Editing a minibinder against bacterial riboflavin synthase

The target was riboflavin synthase from bacteria: MFTGIVEAVGTVTRVIRSGGVQHTEVACREVMDDVALGDSIAVEGVCQTVTDRTADTFTFDSVAETLRLTTIGSWRTGRRVNIERSLKVGARLGGHWVLGHVDGVVRLLERKNLGDTIEIRCSLPPRLLPQVALKGSVALDGVSLTVTSVNDASFGVAVIPFTLEHTTLGGRRTGDEMHLETDVLAKYVSRLLESAFPGGRTSDTHVGALLREAGFMDT

The starting binder was a 65-residue miniprotein: HKVEVTEEELIAVIEVILKAFDPKTPEDQEMLKSRIRAHLKNMVKDFSDEIFDEKFDSILKRLTQ

In silico complex, binder last:
Amino acid sequence: MFTGIVEAVGTVTRVIRSGGVQHTEVACREVMDDVALGDSIAVEGVCQTVTDRTADTFTFDSVAETLRLTTIGSWRTGRRVNIERSLKVGARLGGHWVLGHVDGVVRLLERKNLGDTIEIRCSLPPRLLPQVALKGSVALDGVSLTVTSVNDASFGVAVIPFTLEHTTLGGRRTGDEMHLETDVLAKYVSRLLESAFPGGRTSDTHVGALLREAGFMDT
Amino acid sequence: HKVEVTEEELIAVIEVILKAFDPKTPEDQEMLKSRIRAHLKNMVKDFSDEIFDEKFDSILKRLTQ
Repeated sequence: MFTGIVEAVGTVTRVIRSGGVQHTEVACREVMDDVALGDSIAVEGVCQTVTDRTADTFTFDSVAETLRLTTIGSWRTGRRVNIERSLKVGARLGGHWVLGHVDGVVRLLERKNLGDTIEIRCSLPPRLLPQVALKGSVALDGVSLTVTSVNDASFGVAVIPFTLEHTTLGGRRTGDEMHLETDVLAKYVSRLLESAFPGGRTSDTHVGALLREAGFMDT
Repeated sequence: HKVEVTEEELIAVIEVILKAFDPKTPEDQEMLKSRIRAHLKNMVKDFSDEIFDEKFDSILKRLTQ
């Protein structure tokens, strides 16, 4: 579990592909004081398990599914990546929760100066459109951001100078690929609406079943 | 892609989410309210902020007593 508040920007130092698995080494001195083998760490918004470490680096392995769903397979030495260590306790502090489970790769379409912020506009895969809401939250490359606009093909987010300076977002340009993770609340809302109220119609039986699934003891 | 939802269905969705997330502070409760509103507004046809606010606040009050 992550918060979408990036702790540091690391650098890819080694990439080896063997047997359909990619082994990636990242240098990030700032986080190495609390990184152990088996830890979950978000790298550019992708939850990965630490398999090895040195004083200044950690290594993780990416399987075929991860390589298919993310940009990791395209990474080369020198790539900058956002780093966030997982919460050590399963505590939920409220706000935007980031799982590190990328929902899609999106492309930066436009970068627009709005004065005190910058708007980044990204392509939006049609299958994710229901999960991206105006004034809702998303994570881009592991950075928690508020959605400022949405249409059928794209969405915009506002980024403040601090975030541009302390994440990889400041270096992103038109055409760059980024990891999109939609809000887990959107997934919950969508699932509840689909399982209980297909087509928006309901009966007393549907309401009763939903309440029983939520832990009510009544029948 | 928007669906029609009755008040009873809206109440059930809100209650399930509030029970699952169990926000402890007023700040967490307000943040959760805003996020649920955004997603329901995006997914529900003819969504009413006023009805949502009324039902959310009522359910939250009942669950935190």

The site centred on a target helix presenting L185, A186, Y188, V189, L192 and L193, a largely hydrophobic surface. Beside it lay the target's acidic D183, a loop including G94 to W97, and a strand from K135 to S137. The binder met this site mainly with its first two helices. All structures and effects described here came from computational prediction, assessed at the interface, and none was measured. Each trial made one edit to the parent, the best design up to that point.

Trial 1. The edit was I to A at position 36, in the binder's second helix, where isoleucine only grazed the target's L185. It was predicted to improve binding, and A36 was carried forward. Alanine grazed L185 too, but contacts shifted elsewhere. The binder's V5 gained the target's F197, and its V16 gained Y188 and L211, while binder residues E15, I17 and H39 lost F216, L192 and V189, respectively. The smaller side chain may have let the helices settle differently.

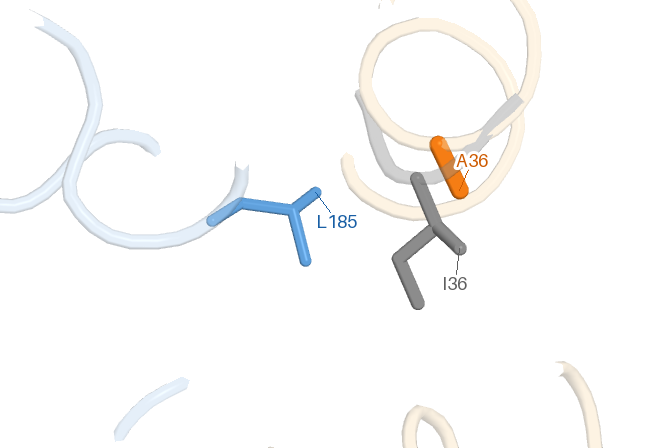
I to A at binder position 36 near L185, with the old side chain gray, the new one orange and target residues blue. Throughout, dashed lines are the polar contacts of just the one model drawn; a bond that most other predictions lack is treated as absent in the text.

Trial 2. In the first helix, E9 lay against the target's F197 and T202 and formed a salt bridge with R201. Changing E to S at position 9 left predicted binding about the same, and the parent stayed. Serine kept no consistent contact with the target, so the salt bridge apparently contributed little. Exposed charge pairs often gain little over contact with water.

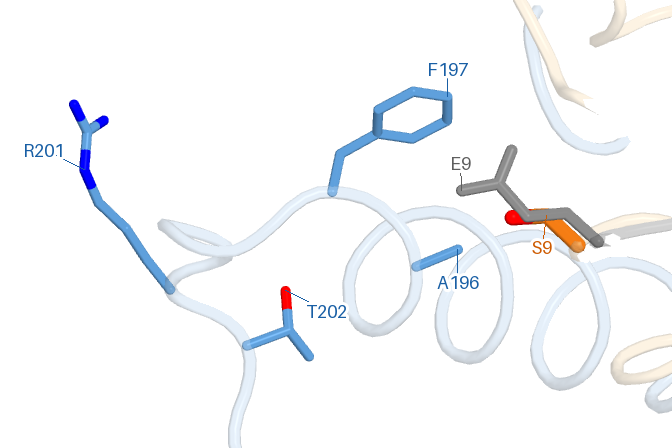
E to S at position 9, with the target's A196, F197, R201 and T202.

Trial 3. Next came A to G at position 20, where the first-helix alanine rested on the target's Y188 and F216. Binding was predicted to be essentially unchanged, and the edit was dropped. Glycine only brushed Y188, which suggests that alanine's methyl group had been adding little.

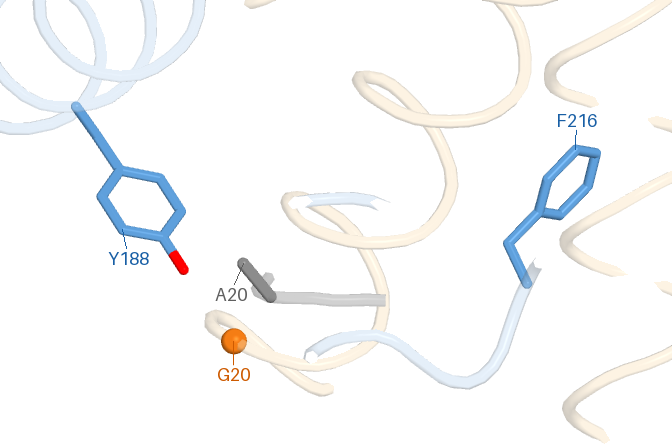
A to G at position 20, with the target's Y188 and F216.

Trial 4. The edit M to K at position 31 replaced a second-helix residue that sat against the target's G95. The prediction showed no real change in binding, so the parent was retained. Lysine hydrogen-bonded to the target backbone at L93 and G94, while the binder's V16 lost the target's L211. Exposed loop backbone suits a lysine amine, but the new bonds may merely have offset the lost packing.

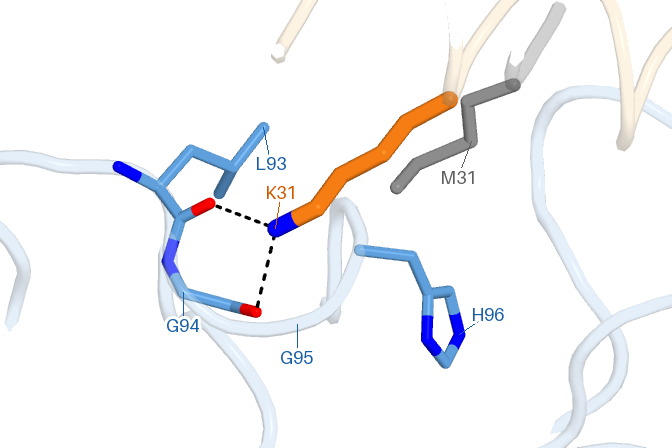
M to K at position 31, beside the target's L93, G94, G95 and H96.

Trial 5. The binder's L40, in the second helix, packed against the target's V189. Changing L to F at position 40 was predicted to impair binding, and leucine stayed. Phenylalanine contacted the same valine and gained no other partner. The contacts alone did not explain the loss, though a rigid ring may fit between helices less well than leucine.

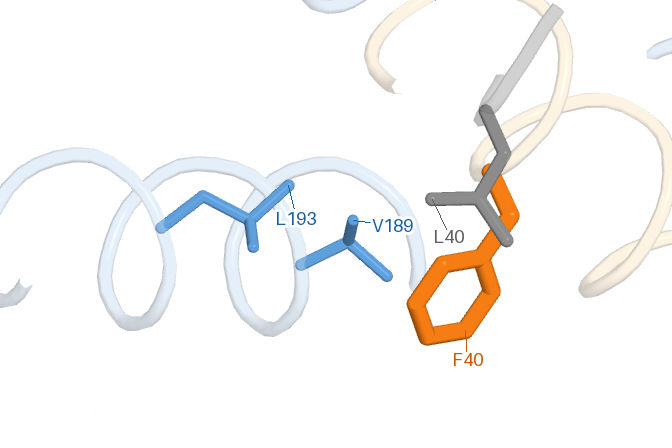
L to F at position 40, with the target's V189 and L193.

Trial 6. The edit D to E at position 22 lengthened a binder loop residue that had no lasting contact with the target. Predicted binding held about level, and the edit was not kept. Glutamate found no regular partner either, and the binder's V5 lost the target's F197. A swap that preserved charge outside the interface probably had little to act on.

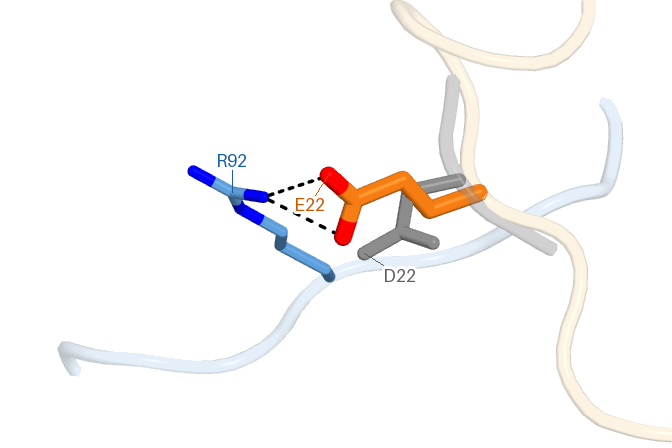
D to E at position 22, with the target's R92.

Trial 7. In the second helix, H39 hydrogen-bonded to the target's D183 and packed against that residue, L185 and A186. Changing H to W at position 39 was predicted to impair binding severely, and the parent stood. The complex could not be modelled with confidence, so no new contacts could be described. Tryptophan was plausibly too large for a space where histidine both fitted and satisfied the aspartate.

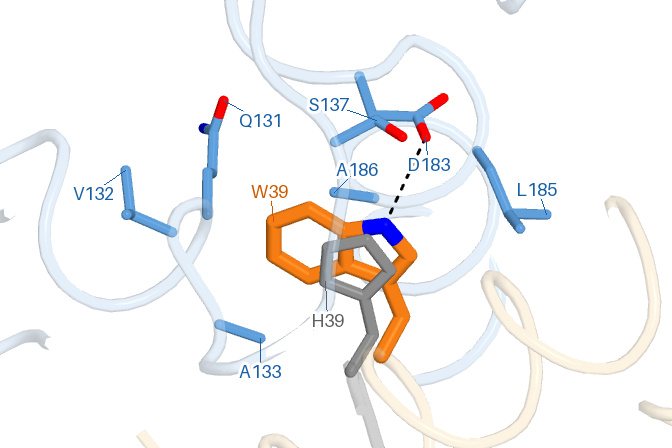
H to W at position 39, amid target residues including A133, D183, L185 and A186.

Trial 8. The same histidine, with its hydrogen bond to the target's D183 and its packing on L185 and A186, was the subject of the edit H to D at position 39. A large impairment of binding was predicted, and H39 was kept. Aspartate hydrogen-bonded to the A186 backbone and touched A186 and V189, but it placed a negative charge close to D183. The binder's V13 gained the target's L193, and its I17 lost L185. Taken with the tryptophan result, this suggested a need for a compact partner that complements D183.

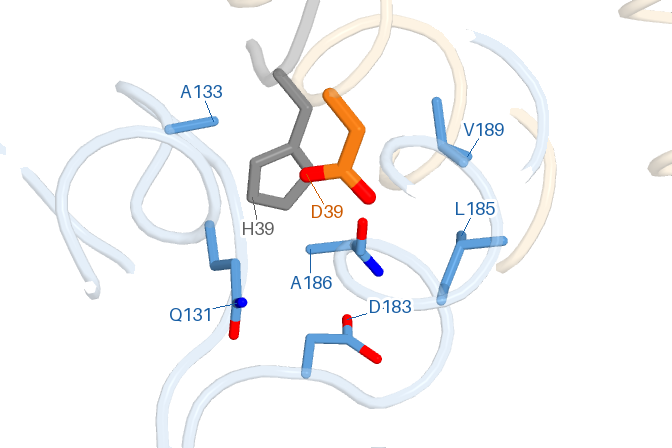
H to D at position 39, near the target's D183, L185, A186 and V189.

Trial 9. The edit A to K at position 20 returned to the alanine lying on the target's Y188 and F216. Lysine was predicted to improve binding, and this design became the parent. K20 packed on Y188 alone, while the binder's E15 regained the target's F216. Lysine's long carbon chain can lie along an aromatic ring with its charge left in water. Such extra reach could explain why lengthening this side chain helped when removing it had mattered little.

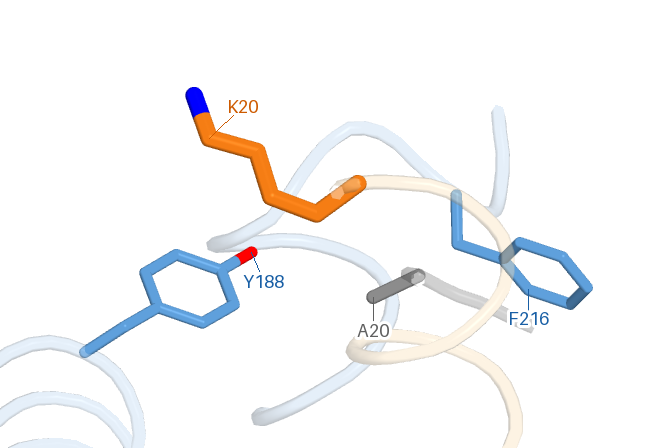
A to K at position 20, with the target's Y188 and F216.

Trial 10. The binder's R35, in the second helix, formed a salt bridge with the target's D183 and lay against H96 and L185. The edit R to Y at position 35 was predicted to impair binding greatly and was discarded. No reliable placement of the binder emerged. Losing the positive charge beside D183 was a likely cause, as was exchanging a flexible chain for a stiff ring.

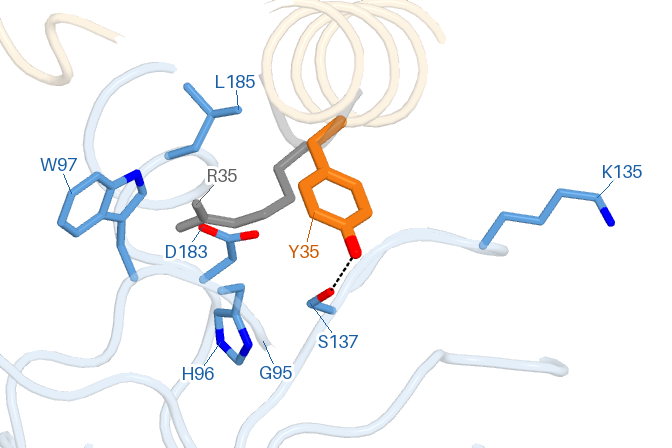
R to Y at position 35, amid target residues including H96, D183 and L185.

Trial 11. The edit V to K at position 16 replaced a first-helix residue touching the target's Y188, L192 and A214. The prediction was for improved binding, and K16 joined A36 and K20 in the parent. Lysine packed only on L192. The binder's I17 gained the target's Y188, while its E15 and K19 both lost F216. These contacts did not clearly explain the gain, although lysine favors a helix more than valine does and may have helped this one sit against the target.

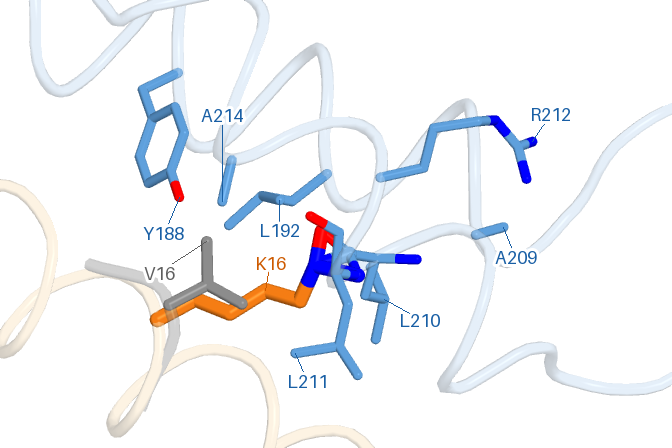
V to K at position 16, with target residues including Y188, L192 and A214.

Trial 12. In the second helix, A38 lightly touched the target's A133, L134, K135 and G136. Changing A to L at position 38 was predicted to impair binding sharply, so alanine remained. Leucine packed on K135, but the binder's I17 lost the target's L185 and its F21 lost V184. The larger side chain probably acted as a wedge. Light contact with several residues can signal a close approach with no room to spare.

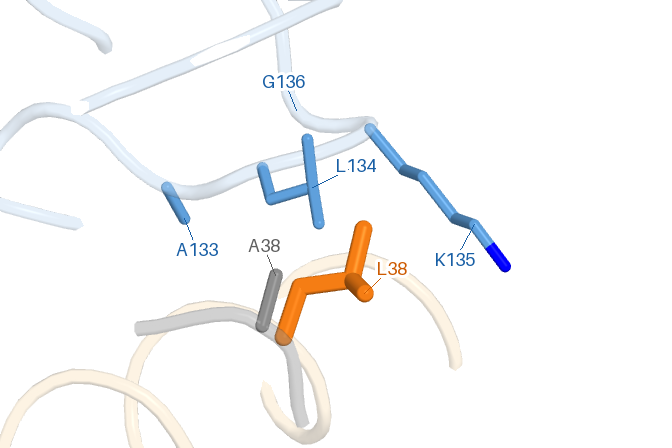
A to L at position 38, facing the target's A133, L134, K135 and G136.

Trial 13. The edit K to E at position 61 reversed a charge in the third helix, where lysine had no persistent target contact. It made no appreciable difference to predicted binding and was not adopted. Glutamate also stayed clear of the target, the likely reason its charge mattered little. Elsewhere the binder's E15 gained the target's F216, while its V3 and V13 lost L193 and L192, respectively.

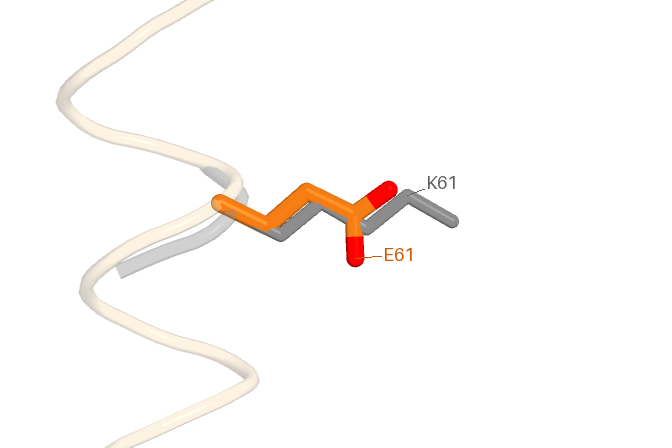
K to E at position 61, with no target residue near enough to be drawn.

Trial 14. The edit R to E at position 35 replaced the arginine that paired with the target's D183 and packed on H96 and L185. Binding was predicted to be impaired, and R35 stayed. Glutamate packed on G136 and S137 and hydrogen-bonded to both the backbone and side chain of S137, but it sat near the like-charged D183. The binder's D28 gained the target's L93, its M31 gained H96 and W97, and its V3 lost L193. The new contacts apparently could not repay turning an attraction into a repulsion.

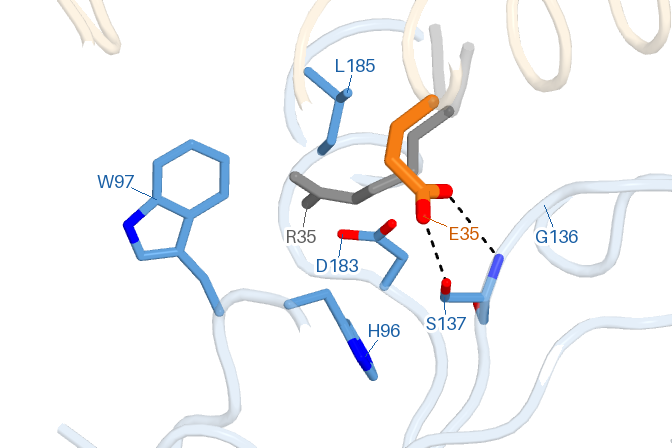
R to E at position 35, with target residues including G136, S137 and D183.

Trial 15. The edit R to Y at position 35 was repeated on the parent that now carried K16, where arginine still bridged to the target's D183 and touched H96 and L185. A severe impairment of binding was again predicted, and the parent was kept. This time the binder adopted a different pose. Tyrosine packed on the target's A133, G136, D183, L185, A186 and V189, and hydrogen-bonded to D183 and the S137 backbone. Every replacement at this position lost the salt bridge, which suggests that the charge pair helped hold the binder in its preferred place.

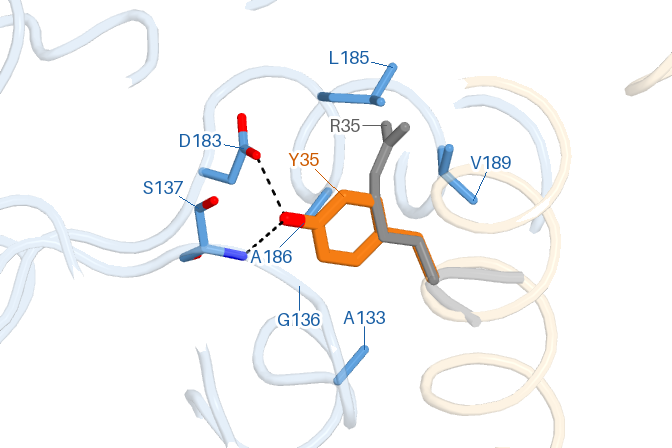
R to Y at position 35, with the old binder overlaid on the new pose and target residues including S137, D183 and L185.

The best design overall came from trial 11 and combined I to A at position 36, A to K at position 20 and V to K at position 16. It was predicted to bind far better than the starting design, with a confidently modelled interface.

Its sequence was: HKVEVTEEELIAVIEKILKKFDPKTPEDQEMLKSRARAHLKNMVKDFSDEIFDEKFDSILKRLTQ

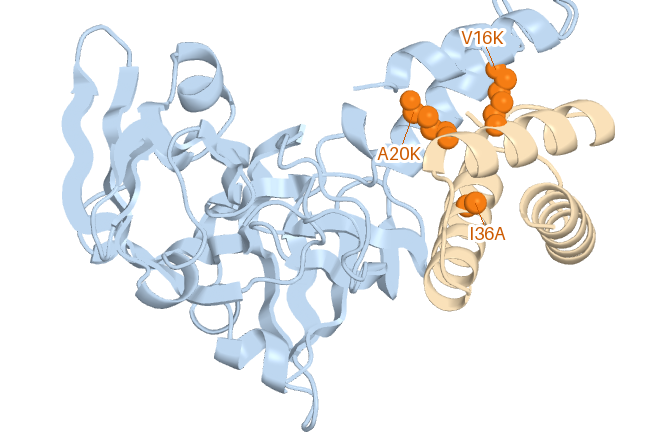
The final complex, with the target pale blue, the binder pale orange and the side chains that differ from the start as orange spheres.

The predictions favored a binder that met the target's D183 with a positive arginine at position 35 and a hydrogen-bonding histidine at position 39. Around that pair, they favored small residues at binder positions 36 and 38, and leucine over phenylalanine at 40. The binder's V13, I17, F21 and M43 covered much of the target's hydrophobic helix, and its N42 hydrogen-bonded to the target's P130 backbone, though none of these was tested by an edit. Lysines at binder positions 16 and 20 were favored against the target's L192 and Y188, while positions 9, 22, 31 and 61 tolerated the changes tried. The predictions argued against acidic side chains near D183, against tyrosine at 35 or tryptophan at 39, and against added bulk facing the target's A133 to G136.